The target is the plasmid stabilization system protein ParE from Prosthecobacter.

Target sequence: MGKKIIIIPEAQVDLEEIAEFYEEQELGLGAEVYEFLETHIDALLITGGLHPIHHRMHRLVVLGRFPYFTVHYRLINDGIVVLMVLDQRRDPLYNLQKLRRII

Starting binder sequence: LPPPTTPAGRRRRARAHPQLFRAYRTVMDRGLDALQAGEIEAIDERLRARLLAGMREEVAPLPEETRALFRAHLEPVFEGRRR

All structures and binding outcomes described here are a model's predictions, not measurements.

## Design 1: P18E

Replacing Pro18 in the binder's first helix with glutamate gives a design that ranks far better than the start. The proline has no stable contact with ParE, and the glutamate only grazes the target's Leu63. Elsewhere, binder residues Tyr24, Leu32 and His73 gain contacts with the target's Leu86, Arg100 and Tyr68, respectively, while some others are lost. Proline lacks the backbone NH used in helical hydrogen bonding, so the benefit may come from a more regular helix. P18E is carried forward.

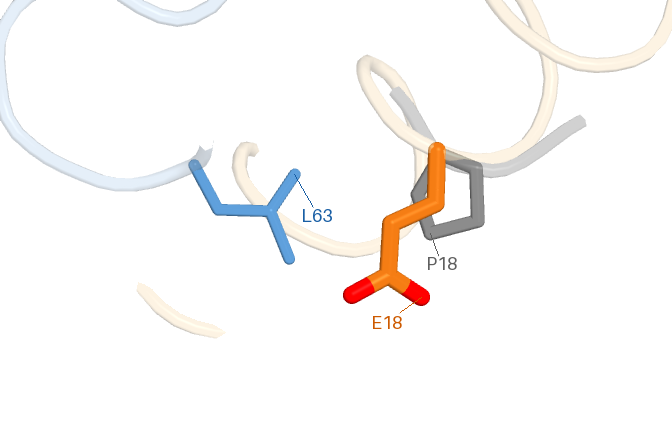
P18E beside the target's Leu63, with the old side chain in gray, the new one in orange and the target residue in blue. The close-ups each come from a single predicted structure, whose polar contacts are dashed; the text goes by what most predictions agree on, which may be fewer bonds.

## Design 2: F21H

With F21H, a turn further along the helix, the design ranks better than the running best. Phenylalanine here rests against the target's Val61. Histidine keeps that contact, adds Tyr68, Phe69 and Gln88, and hydrogen-bonds to Gln88 and the backbone of Pro67. A ring with polar atoms seems to suit this mix of hydrophobic surface and hydrogen-bonding groups. F21H joins P18E in the running best.

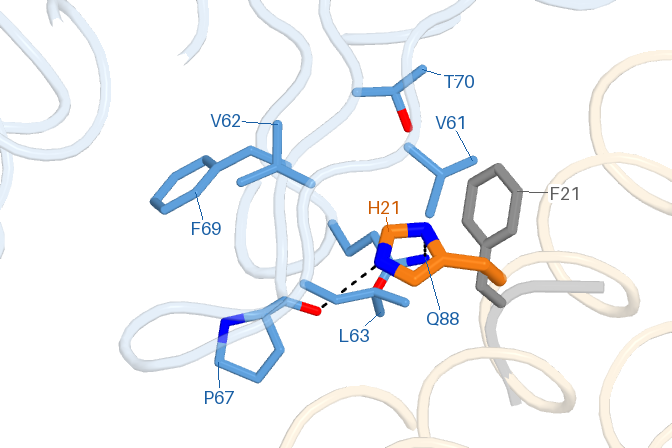
F21H among target residues including Val61, Pro67, Phe69 and Gln88.

## Design 3: L32Q

The first-helix substitution L32Q ranks far worse and is dropped. Leucine nestles among the target's His55, Leu96, Leu99, Arg100 and Ile103, whereas glutamine finds no lasting partner and the binder adopts a different pose. An amide is probably costly to bury in this largely hydrophobic patch.

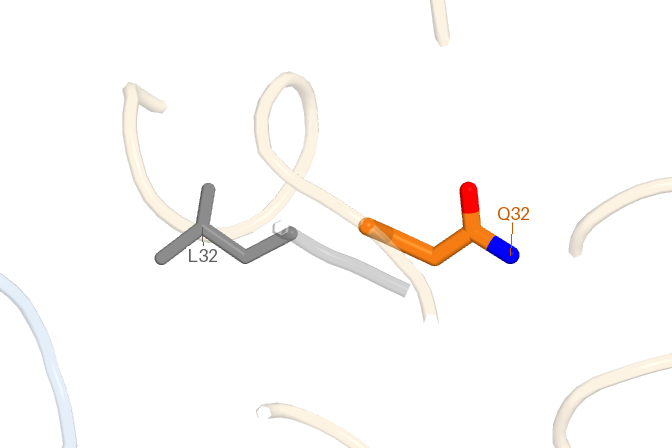
L32Q, with the old binder laid onto the new pose and no target residue near enough to draw.

## Design 4: M28F

M28F, also in the first helix, leaves the ranking about the same. Methionine lies against the target's Pro92, Asn95 and Leu96; phenylalanine keeps the latter two and trades Pro92 for Leu86 and Leu99. The site appears to accept either hydrophobic shape, and Met28 stays.

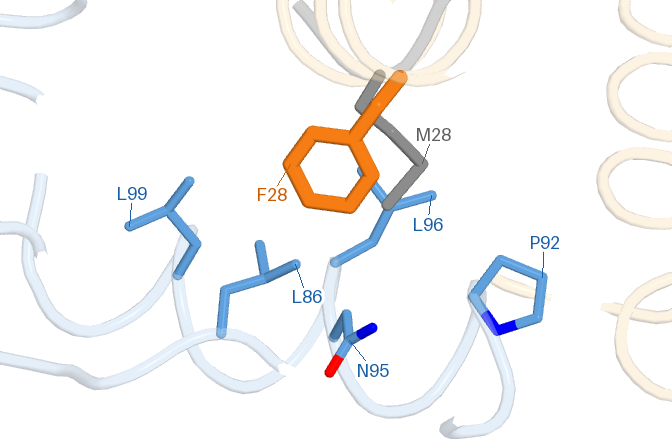
M28F with the target's Leu86, Pro92, Asn95, Leu96 and Leu99.

## Design 5: F78E

Glutamate in place of Phe78, in the binder's third helix, ranks far worse. The phenyl ring covers the target's Pro92, while glutamate makes no persistent contact. A carboxylate, which favors water, is probably a poor partner for the nonpolar proline ring. Phe78 is retained.

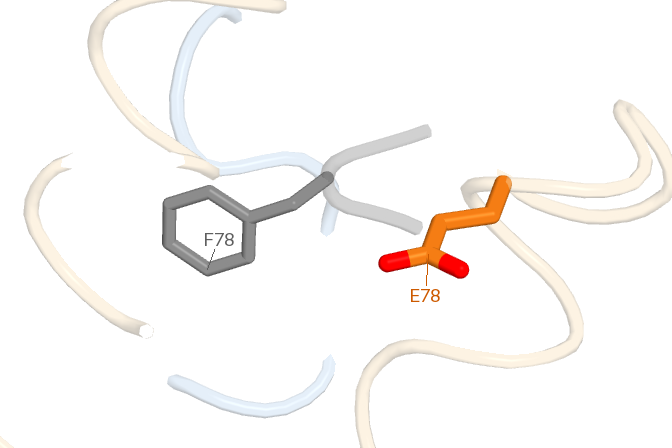
F78E, with the old binder superposed on the new pose and no target residue within drawing range.

## Design 6: R48Q

The design carrying R48Q in the second helix ranks far worse and is set aside. Arginine forms a salt bridge with the target's Asp91 and lies along Leu93. With glutamine the binder sits differently, and the new residue hydrogen-bonds to the backbone of the target's Gly64. The lost charge pair may help to fix the original orientation.

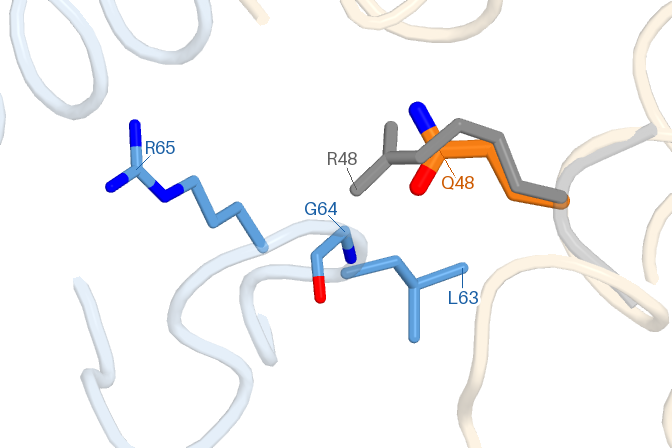
R48Q near the target's Leu63, Gly64 and Arg65, with the old binder laid onto the new pose.

## Design 7: R48V

Valine at the same position also ranks far worse than the running best. The pose changes again, and contact with the target's Asp91 and Leu93 gives way to a light brush with Leu63 and Gly64. Neither a neutral amide nor a short hydrophobe stands in for arginine, which suggests that its charge, its reach or both matter. Arg48 remains.

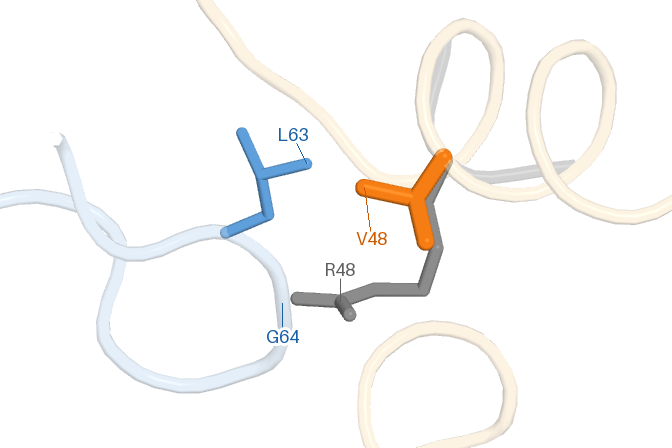
R48V near the target's Leu63 and Gly64, with the old binder overlaid on the new pose.

## Design 8: H17L

H17L, in the first helix, ranks about level with the running best. Leucine meets the target's Pro67 and Tyr68 just as histidine does, so this contact seems not to need a polar ring. The substitution is not adopted.

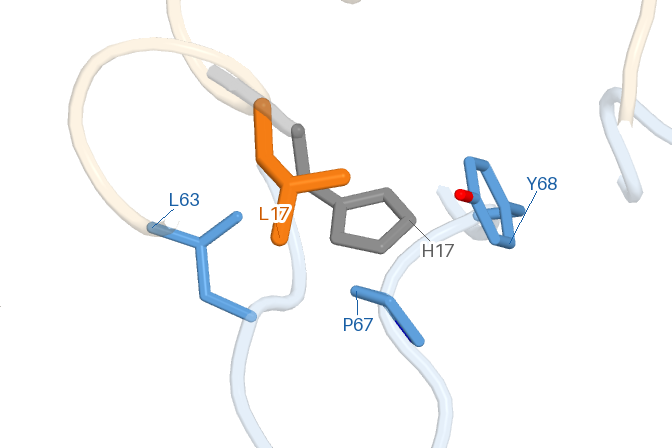
H17L with the target's Leu63, Pro67 and Tyr68.

## Design 9: L51S

Changing Leu51 in the binder's second helix to serine makes the design rank far worse, so leucine stays. It only skims the target's Pro92, Leu93 and Leu96; serine holds no stable contact, and the pose changes. Such light contacts hardly explain so large an effect. Leucine may instead support the packing of the binder's own helices.

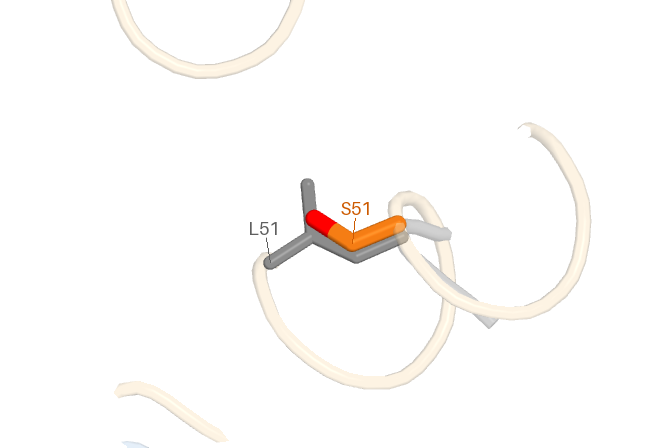
L51S, with the old binder laid onto the new pose and no target residue close enough to show.

## Design 10: E18D

Shortening the binder's Glu18 to aspartate makes little difference to the ranking. In the running best, glutamate rests on the target's Leu63, while aspartate lightly touches Val61 and Leu63. Side-chain length appears unimportant over this range, and Glu18 is kept.

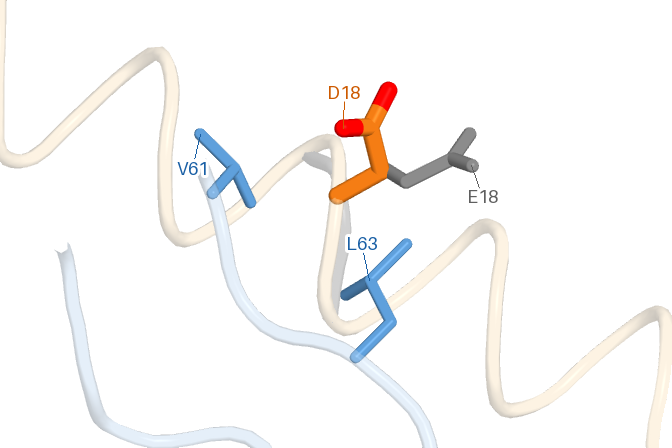
E18D beside the target's Val61 and Leu63.

## Design 11: R25Q

The first-helix substitution R25Q ranks about the same. Arginine leans on the target's His54, whereas glutamine hydrogen-bonds to its Arg59. One modest interaction may simply compensate for the other. The running best keeps Arg25.

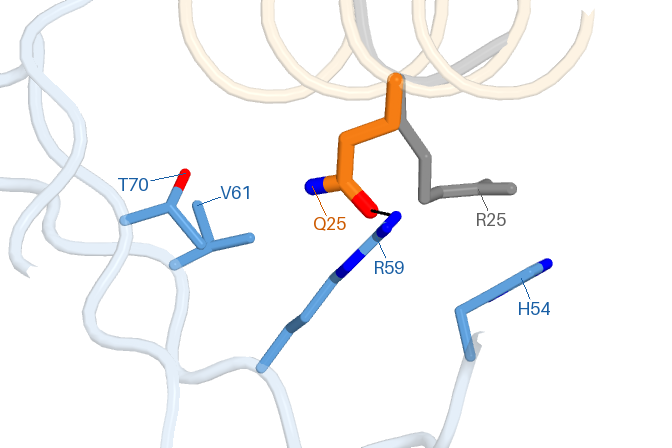
R25Q with the target's His54, Arg59, Val61 and Thr70.

## Design 12: D44L

With D44L, in the loop before the second helix, the design ranks far worse and is discarded. Aspartate makes only glancing contact with the target's Leu93, and the leucine variant cannot be placed reliably on ParE. The contacts do not account for this, though aspartate often stabilizes turns and helix starts and might do so here.

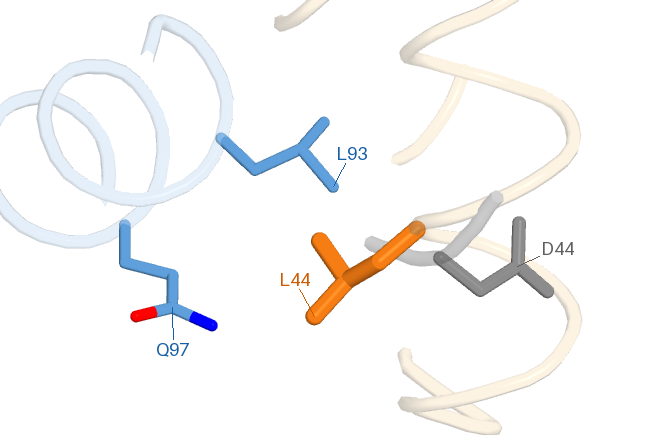
D44L near the target's Leu93 and Gln97, with the variant laid onto the earlier design's pose.

## Design 13: R83L

At the binder's C-terminus, R83L leaves the ranking essentially unchanged. Arginine touches the target's Phe21, Arg89 and Arg90 and forms a salt bridge with Asp87; leucine retains only Arg89. Relief of repulsion from the target's Arg90 may offset the losses, or a mobile chain end may contribute little. Arg83 stays.

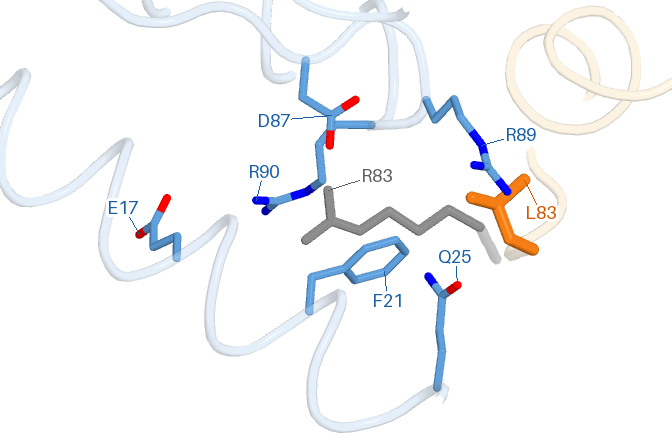
R83L with target residues including Phe21, Asp87, Arg89 and Arg90.

## Design 14: L20N

Asparagine in place of the binder's Leu20, in the first helix, ranks far worse and is not kept. Leucine scarcely reaches the target's Gln88, yet the variant has no dependable predicted pose. The cause may lie within the binder, since asparagine is both more polar and less favorable in a helix.

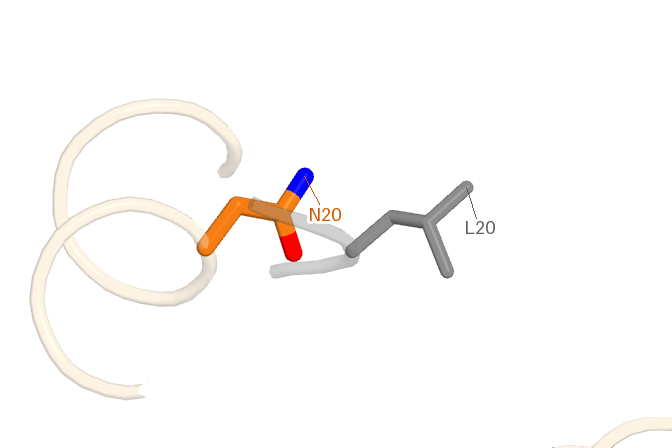
L20N, with the variant laid onto the earlier design's pose and no target residue near enough to draw.

## Design 15: F78V

F78V, in the third helix, ranks on a par with the running best. Valine preserves the phenylalanine's contact with the target's Pro92, so a smaller hydrophobic group appears sufficient. The running best is unchanged.

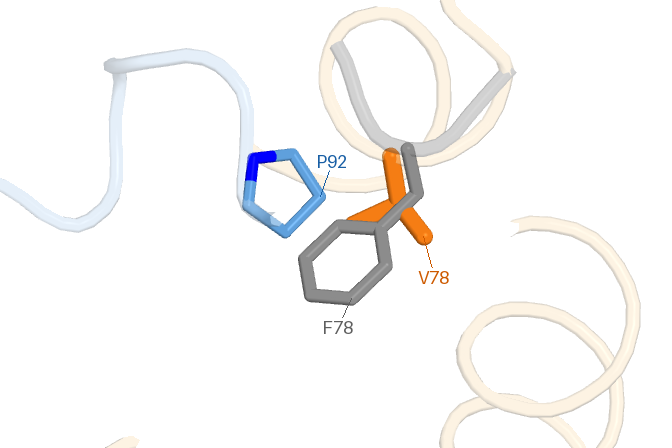
F78V beside the target's Pro92.

## Design 16: H73A

Trimming His73 in the binder's third helix to alanine leaves the ranking much as it is. Both residues touch the target's Tyr68, but only histidine hydrogen-bonds to it. That bond seems to add little, perhaps because water can replace it. His73 is retained.

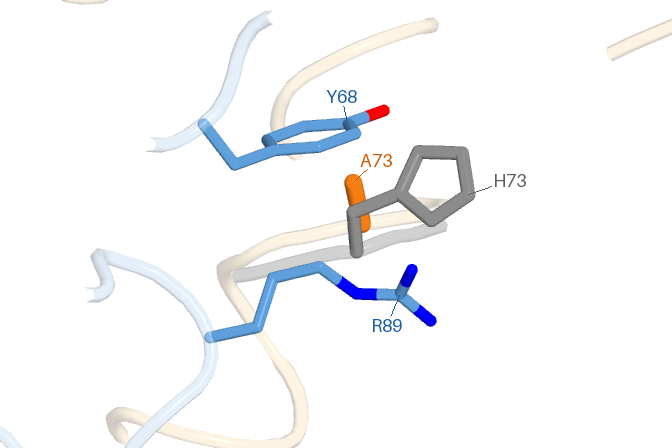
H73A with the target's Tyr68 and Arg89.

## Design 17: F78S

Serine at binder position 78 ranks far worse and is rejected. The contact with the target's Pro92 disappears, as it does with glutamate. Since valine is tolerated and uncharged serine is not, the likely requirement is nonpolar surface against the proline, beyond the mere absence of charge.

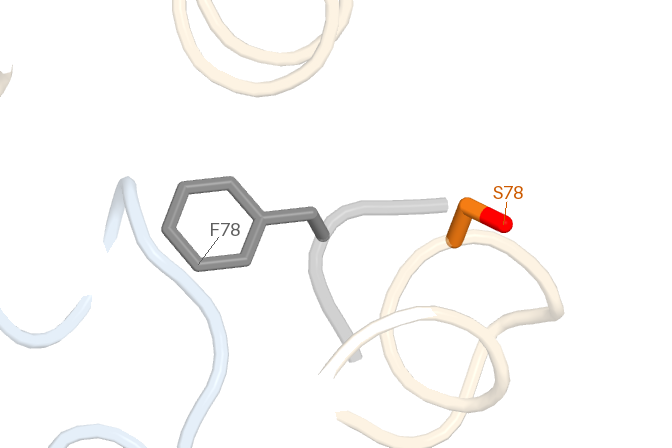
F78S, with the old binder overlaid on the new pose and no target residue close enough to show.

## Design 18: E18Q

E18Q, in the first helix, ranks about the same and is not carried forward. Glutamine lies against the target's Leu63 as glutamate does. The similar results for glutamate, aspartate and glutamine suggest that the gain from P18E owes more to removing proline than to adding charge.

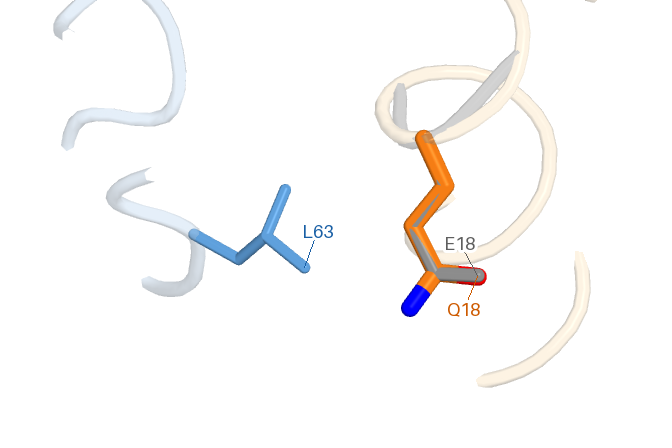
E18Q beside the target's Leu63.

## Design 19: L51N

The second-helix substitution L51N ranks far worse, and Leu51 remains. Leucine sits at the fringe of the target's Pro92, Leu93 and Leu96, while the asparagine variant yields no trustworthy pose. Together with the serine result, this points to a need for hydrophobic bulk, possibly to hold the binder in shape.

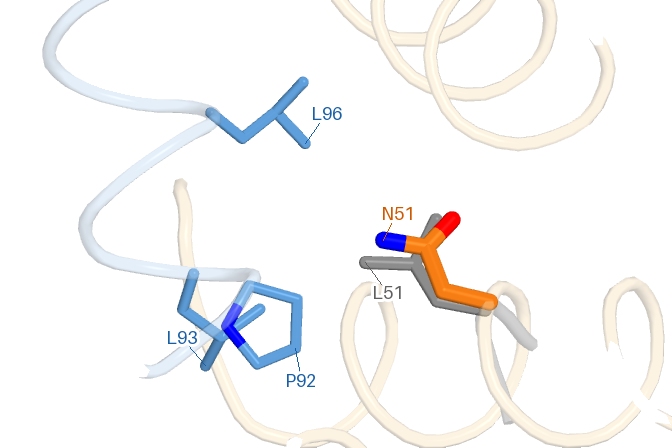
L51N near the target's Pro92, Leu93 and Leu96, with the variant laid onto the earlier design's pose.

## The overall best design

The best design carries P18E and F21H. It ranks far better than the start, and its interface is predicted with confidence.

Final binder sequence: LPPPTTPAGRRRRARAHEQLHRAYRTVMDRGLDALQAGEIEAIDERLRARLLAGMREEVAPLPEETRALFRAHLEPVFEGRRR

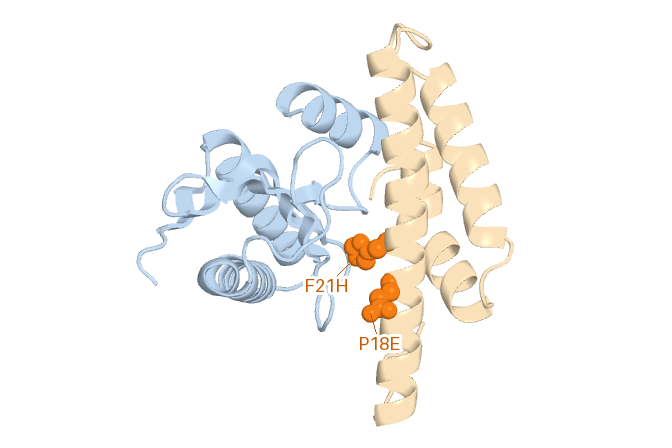
The whole final complex, with the target in pale blue, the binder in pale orange and the side chains that differ from the start as orange spheres.

## What the predictions favor

Along the binder's first helix, the predictions favor histidine over phenylalanine at position 21, where it both packs and hydrogen-bonds to the target's Gln88 and Pro67 backbone. They favor leucine at 32, against the target's patch of Leu96, Leu99 and Ile103. Methionine or phenylalanine serves at 28, and glutamate, aspartate or glutamine at 18. On the other helices, they favor arginine at 48, paired with the target's Asp91, and a hydrophobic side chain at 78 over its Pro92. Binder positions 17, 25, 73 and 83 each tolerate the one substitution tried.

The choices to avoid are proline at 18, polar replacements at 32 or 78, and loss of the arginine at 48. The binder's Leu20, Asp44 and Leu51 are also best preserved: they hardly touch ParE, yet every replacement tried ranks far worse, possibly because they maintain the fold that presents the interface.